# Mutating a nanobody against the clostridial regulator Xre

The target was Xre, a helix-turn-helix transcriptional regulator from Clostridia, and the binder was a nanobody of 122 residues. All structures and binding effects here were computed, and none was measured.

Target sequence: MVDFGNTLKTLRLYNKMTQAQLAQKLGLTKSVISAYENGLRLPSYDILIHIAKIFKVTTDYLLNVETPNNIDLSGLSAAEKEALLKLIQAMKQKRLCNSEEHY

Starting nanobody: QVQLQESGGGLVQAGGSLRLSCAASGTTYIILAMGWYRQAPGKEREFVATIFEDGRTYYADSVKGRFTISRDNAKNTVYLQMNSLKPEDTAVYYCAVFVRSRSRPGIFRNYWGQGTQVTVSS

A model of the two together, with the target as the first chain:
Amino acid sequence: MVDFGNTLKTLRLYNKMTQAQLAQKLGLTKSVISAYENGLRLPSYDILIHIAKIFKVTTDYLLNVETPNNIDLSGLSAAEKEALLKLIQAMKQKRLCNSEEHY
Amino acid sequence: QVQLQESGGGLVQAGGSLRLSCAASGTTYIILAMGWYRQAPGKEREFVATIFEDGRTYYADSVKGRFTISRDNAKNTVYLQMNSLKPEDTAVYYCAVFVRSRSRPGIFRNYWGQGTQVTVSS
Repeated sequence: MVDFGNTLKTLRLYNKMTQAQLAQKLGLTKSVISAYENGLRLPSYDILIHIAKIFKVTTDYLLNVETPNNIDLSGLSAAEKEALLKLIQAMKQKRLCNSEEHY
Repeated sequence: QVQLQESGGGLVQAGGSLRLSCAASGTTYIILAMGWYRQAPGKEREFVATIFEDGRTYYADSVKGRFTISRDNAKNTVYLQMNSLKPEDTAVYYCAVFVRSRSRPGIFRNYWGQGTQVTVSS
């Protein structure tokens, strides 16, 4: 299950950051971070990479693909991972009440 | 693997109290945080509270001052004391744990319980 918003909140709090501090590090607004954490938006792959670097985790963890029975993505190129993220966003669009493109 | 078992849900009158428990079993991971989320019918799952291994606690604004999270490290058990309950607290409450691998320290995982129903009648 892709539960990025809850994963992001947990990482941020573990690292003792406010939403405003994380927003500053990413070049985003506090409201965008809140939207990510509440499941209203998903980040673009470029933002996902920046989040992974900030918290020193993998993008696979952020996408919850490292739970049992998850597909191994280690052999995919950056372009293939970007395409997968876009597919995930499209599959989730109706459930997140967000029909617009995410960046 | 970590397995989670929630208990303590039920039906309660508004203004009443309940205490939820969640016991974690499985010893291959280091537990960094334990917490609670809830999901009401037709709504997204929302954060309620978390407690980290260093004792830091965080609460959703909607529950501050009414709910208290605590942890018994000897039992790997997290508790949620819910006081002054309101009908809007009605939801399935899920236990969640944030863990780190003992053998691969850059590897983190999240595990969820099956949920326990809390119903607050007016």

Numbering is sequential along each chain, not by an antibody scheme. At the start, the nanobody's Leu32 (CDR1) and Phe52, Arg56 and Tyr58 (CDR2) gathered around target Leu13, Tyr14 and Lys16. In CDR3, Phe98 lay against target Thr10, Leu11, Tyr14 and Tyr61, with Phe108 and Asn110 also meeting that last ring. Framework Tyr37 and Phe47 rested on target Asn6 and Lys9.

Each candidate was made from the best design so far, called the template, and compared with it. Mutations are always in the nanobody.

## L32I/F52L

L32I/F52L was predicted to reduce binding. Leu32 had rested on target Tyr14, and Phe52 on target Leu13 and Tyr14, but the candidate could not be placed reliably. Altered branching or the missing ring may have spoiled the fit.

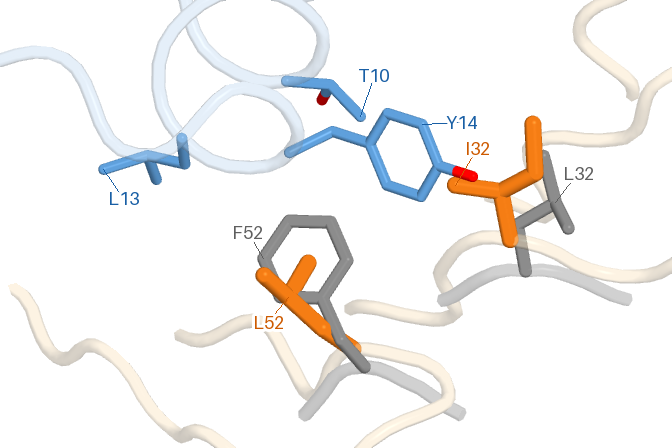
L32I/F52L near target Thr10, Leu13 and Tyr14, with old side chains in gray, new ones in orange and target residues in blue. Each close-up shows one of several predicted models, with close polar atoms joined by dashes; some don't hold up in repeat predictions, and the text doesn't count them.

## F108H

For F108H, the model expected binding to rise. Histidine kept phenylalanine's contacts with target Val57 and Tyr61, while the nanobody's Glu53 began packing against target Tyr14 and hydrogen-bonding to it. The smaller, more polar ring may have let the binder settle differently. This candidate became the template.

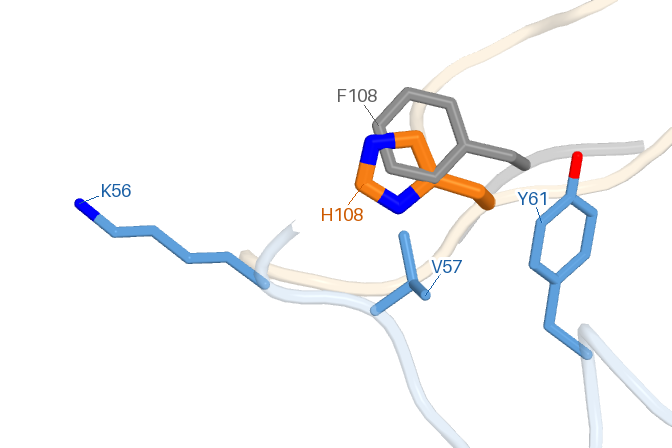
F108H beside target Lys56, Val57 and Tyr61.

## F52M/D54E

Set against the template, F52M/D54E showed inferior predicted binding. Met52 still reached target Leu13 and Tyr14, and Glu54, like Asp54, only grazed target Lys16. The contacts offered no explanation, though a flexible methionine may pack less well than a flat ring.

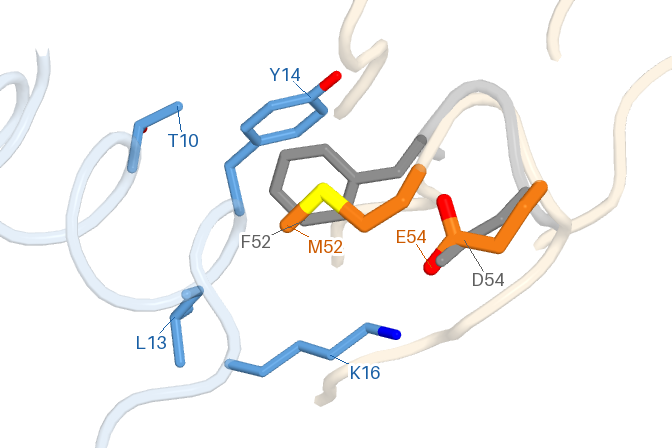
F52M/D54E near target Leu13, Tyr14 and Lys16.

## F52A/R109S

The predicted effect of F52A/R109S was much weaker binding. Alanine removed the ring covering target Leu13 and Tyr14, and serine removed the long side chain lying against target Glu66. No dependable complex emerged, and either truncation could have been responsible.

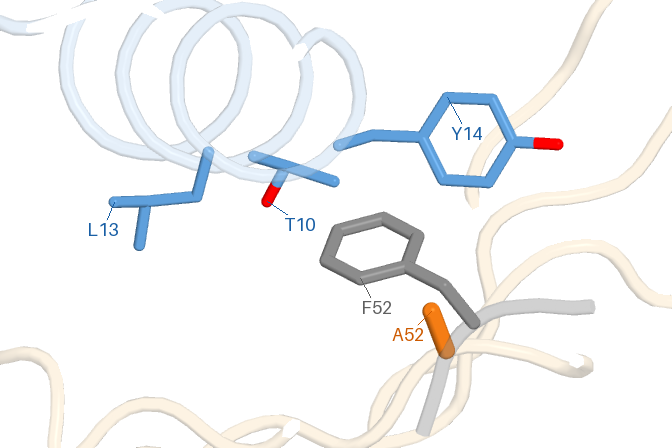
F52A near target Thr10, Leu13 and Tyr14.

## F52V/F98H

F52V/F98H appeared to impair binding severely in the model, leaving the nanobody's position uncertain. Phe98 had been touching target Thr10, Leu11 and Tyr61, so both ring patches were altered together. Still, every candidate lacking Phe52 had fared poorly, suggesting that its ring suited target Leu13 and Tyr14.

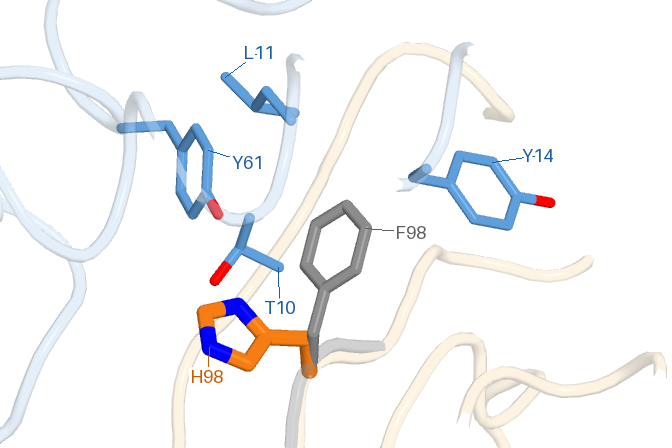
F98H near target Thr10, Leu11, Tyr14 and Tyr61, with the variant laid onto the earlier design's pose.

## F98Y/R109N

F98Y/R109N lowered predicted binding. Tyr98 kept target Thr10 but lost Leu11 and Tyr61, perhaps because its added hydroxyl did not fit. Asn109 gave up arginine's contact with target Glu66 and merely brushed Tyr61. Both positions thus lost packing.

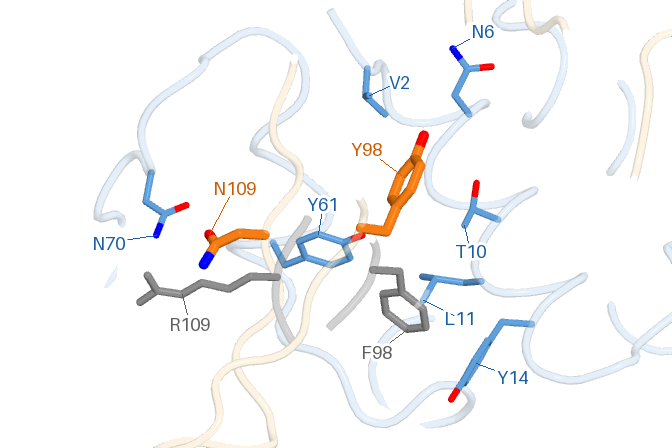
F98Y/R109N with target residues including Thr10, Leu11 and Tyr61.

## R56I/I107T

With R56I/I107T, the model expected binding to fall sharply and found no convincing arrangement. Arg56 had packed against target Lys16 despite their like charges, and hydrogen-bonded to the backbone of target Leu13 and Tyr14, which an isoleucine side chain cannot do. Ile107 had only skimmed target Thr58 and Glu66, making Arg56 the likelier loss.

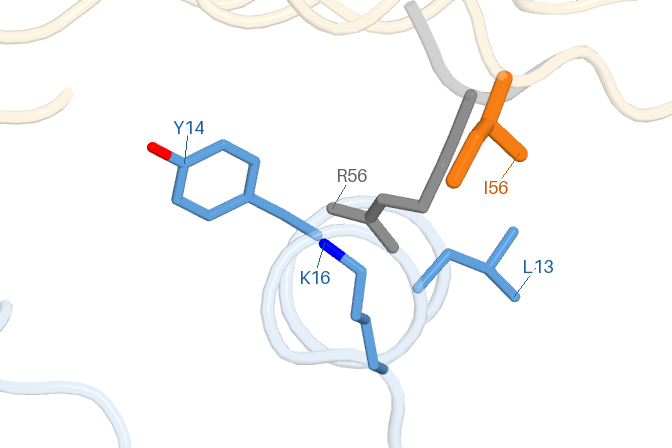
R56I near target Leu13, Tyr14 and Lys16.

## R56E/Y58L

Compared with the template, R56E/Y58L was far inferior in predicted binding and could not be positioned with confidence. Glutamate might seem a natural partner for target Lys16, but it cannot donate arginine's hydrogen bonds to the backbone. Leu58 also replaced a ring that had rested on target Leu13.

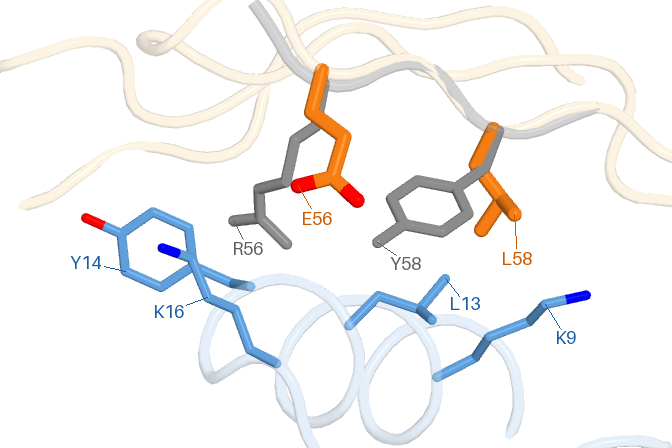
R56E/Y58L near target Lys9, Leu13, Tyr14 and Lys16, with the variant laid onto the earlier design's pose.

## F98L/N110Q

The computed result of F98L/N110Q was far weaker binding, again with no trustworthy complex. Leucine removed the ring facing target Thr10, Leu11 and Tyr61. Glutamine lengthened an amide side chain that had hydrogen-bonded to target Thr7 and Tyr61. This pair alone could not show which mattered.

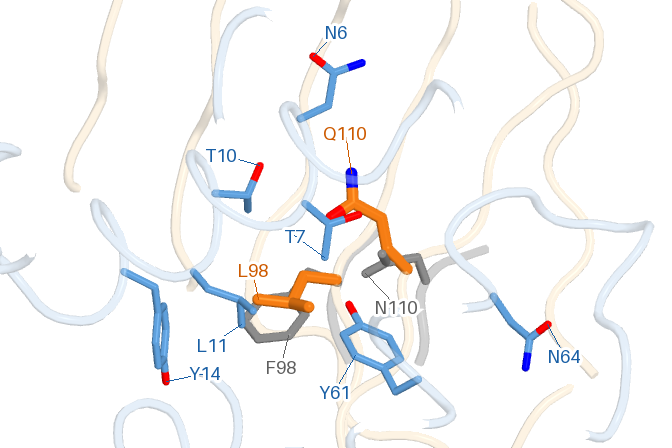
F98L/N110Q with target residues including Thr7, Thr10, Leu11 and Tyr61.

## F98H/N110Q

F98H/N110Q appeared to improve binding in the model. His98 traded target Leu11 for Thr7, kept Thr10 and Tyr61, and added a hydrogen bond to Tyr61. Gln110 hydrogen-bonded to target Thr7 and the Tyr61 backbone, packing against Tyr61 and Asn64. Framework Tyr37 also gained a hydrogen bond to target Thr10.

Only position 98 differed from the preceding candidate, so alongside Gln110, histidine was clearly favored over leucine. A compact polar ring plausibly suited this hydroxyl-rich patch, although it had not sufficed when paired with F52V. This candidate became the template.

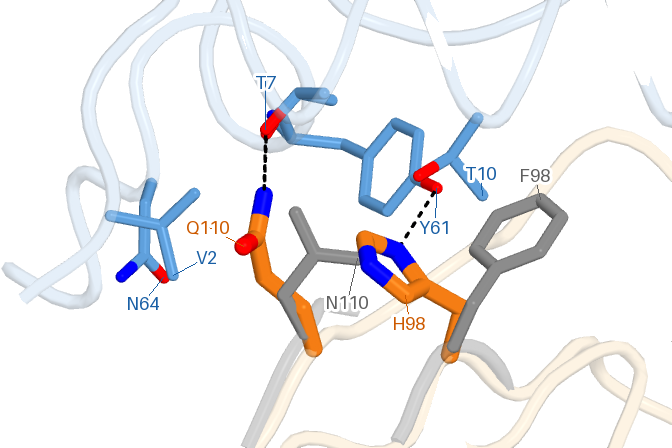
F98H/N110Q near target Thr7, Thr10, Tyr61 and Asn64, with the old binder laid onto the new pose.

## L32V/D54I

L32V/D54I cut predicted binding heavily, and the binding geometry became uncertain. Valine may have been too short to replace leucine against target Tyr14. Asp54 had scarcely met target Lys16, but a hydrophobic, branched isoleucine could have disturbed CDR2.

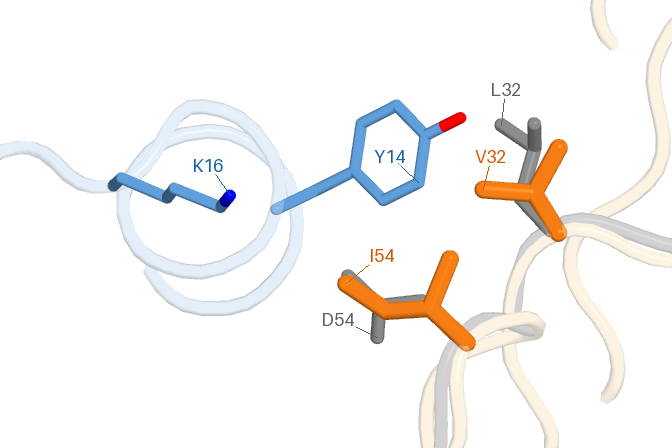
L32V/D54I near target Tyr14 and Lys16, with the variant laid onto the earlier design's pose.

## L32F/E53D

The model expected binding to rise with L32F/E53D. Phe32 took over the packing against target Tyr14, and the shorter Asp53 kept both packing and a hydrogen bond there. Framework Tyr37 lost its bond to target Thr10. A broader aromatic face or a less flexible acid may have improved the fit, and both were carried forward.

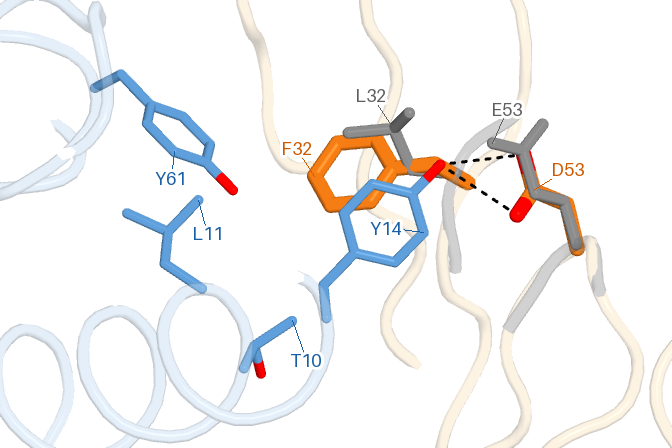
L32F/E53D with target Thr10, Leu11, Tyr14 and Tyr61.

## Y29D/Y58F

Against the template, Y29D/Y58F showed superior predicted binding. Neither tyrosine nor aspartate at CDR1 position 29 touched the target consistently. Phe58 rested on target Leu13 as tyrosine had, suggesting that the hydroxyl was dispensable. The contacts did not explain the gain, but both mutations joined the template.

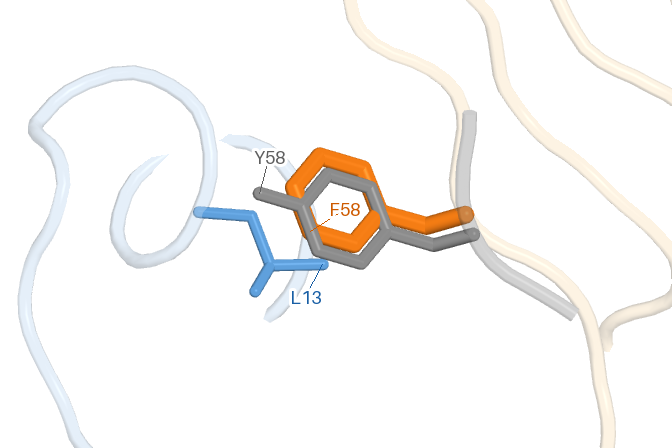
Y58F beside target Leu13.

## F32L/Q110N

F32L/Q110N, which restored two starting residues, was predicted to give much weaker binding. Leu32 still met target Tyr14. Asn110 hydrogen-bonded to target Thr7 and Tyr61 but lacked glutamine's contacts with Asn64 and the Tyr61 backbone.

The nanobody's His98 regained target Leu11 but lost its hydrogen bond to Tyr61, hinting that His98 and Gln110 worked together. A contact that framework Glu44 had by then made with target Val2 also vanished. The lost Phe32 ring may have contributed too.

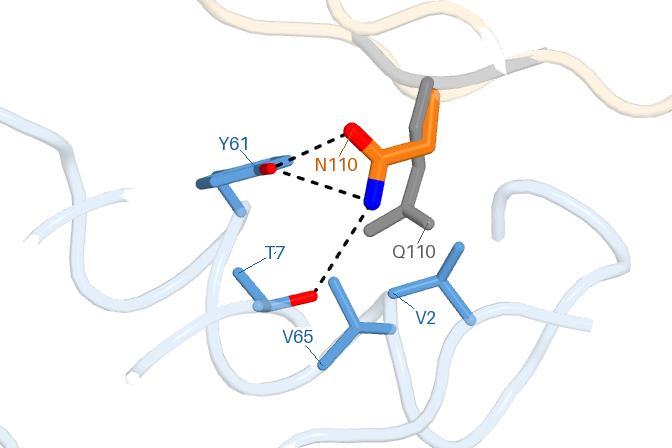
Q110N near target Val2, Thr7, Tyr61 and Val65, with the old binder laid onto the new pose.

## R56L

R56L appeared to impair binding in the model. Leucine made no lasting target contact, forfeiting arginine's bonds to the backbone of target Leu13 and Tyr14, and framework Glu44 left target Val2. The nanobody's Asp54 gained a salt bridge with target Lys16, but this did not compensate. As with isoleucine and glutamate, the missing hydrogen-bond donor was a plausible cause.

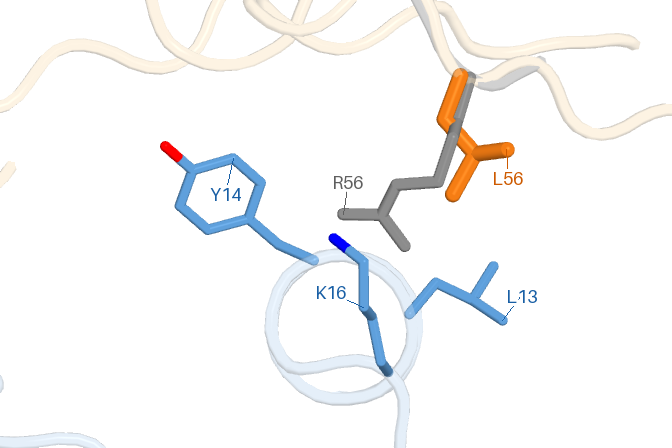
R56L near target Leu13, Tyr14 and Lys16.

## D53L

D53L reduced predicted binding. Aspartate had packed against target Tyr14 and hydrogen-bonded to it, whereas the similarly sized leucine held no stable contact. Framework Glu44 again lost target Val2. Since glutamate had also formed the bond, this position seemed to need an acceptor.

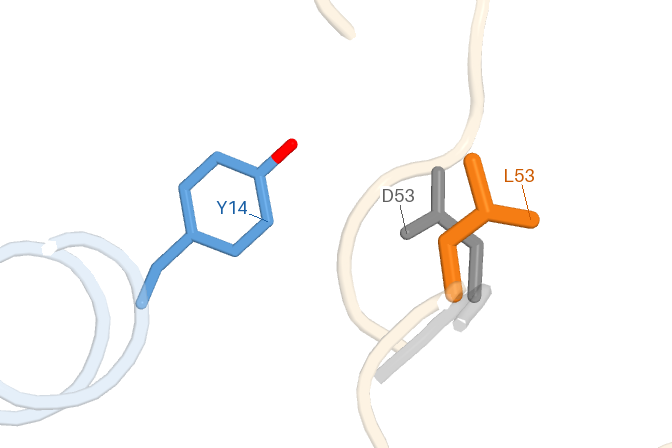
D53L beside target Tyr14.

## The resulting design

The best design carried Y29D/L32F/E53D/Y58F/F98H/F108H/N110Q. Its predicted binding was far better than that of the start, with a confidently modelled interface.

Final nanobody: QVQLQESGGGLVQAGGSLRLSCAASGTTDIIFAMGWYRQAPGKEREFVATIFDDGRTFYADSVKGRFTISRDNAKNTVYLQMNSLKPEDTAVYYCAVHVRSRSRPGIHRQYWGQGTQVTVSS

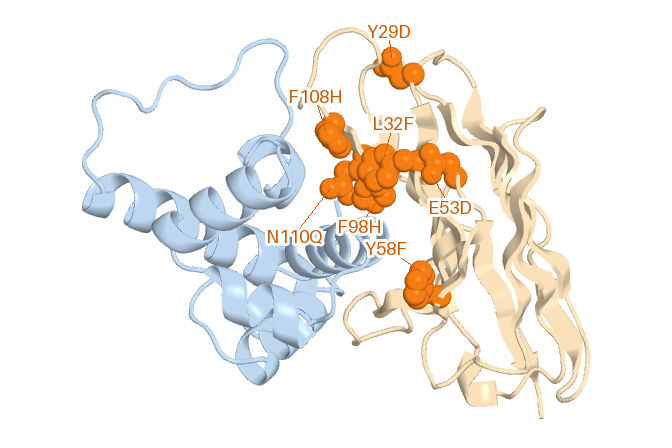
The final complex, with the target in pale blue, the nanobody in pale orange and side chains that differ from the start as orange spheres.

## What this target wants from a binder

Around the helix bearing target Leu13 and Tyr14, the predictions favored aromatic packing with polar anchors. Nanobody Phe32, Phe52 and Phe58 supplied the rings, Asp53 and Arg100 hydrogen-bonded to target Tyr14, and Arg56 bonded to the target backbone.

Around target Thr7, Thr10 and Tyr61, they favored compact polar rings and an amide with reach: nanobody His98 and Gln110, with His108 against target Val57 and Tyr61. Nanobody Arg109 bordered this patch at target Glu66.

The predictions argued against leucine at nanobody position 53 and against giving up Arg56 merely because it sat near a like charge. They also disfavored candidates with non-aromatic residues at 52, Ile or Val at 32, Leu or Tyr at 98, or shorter side chains at 109. Those mutations came in pairs, so their individual effects remained less certain.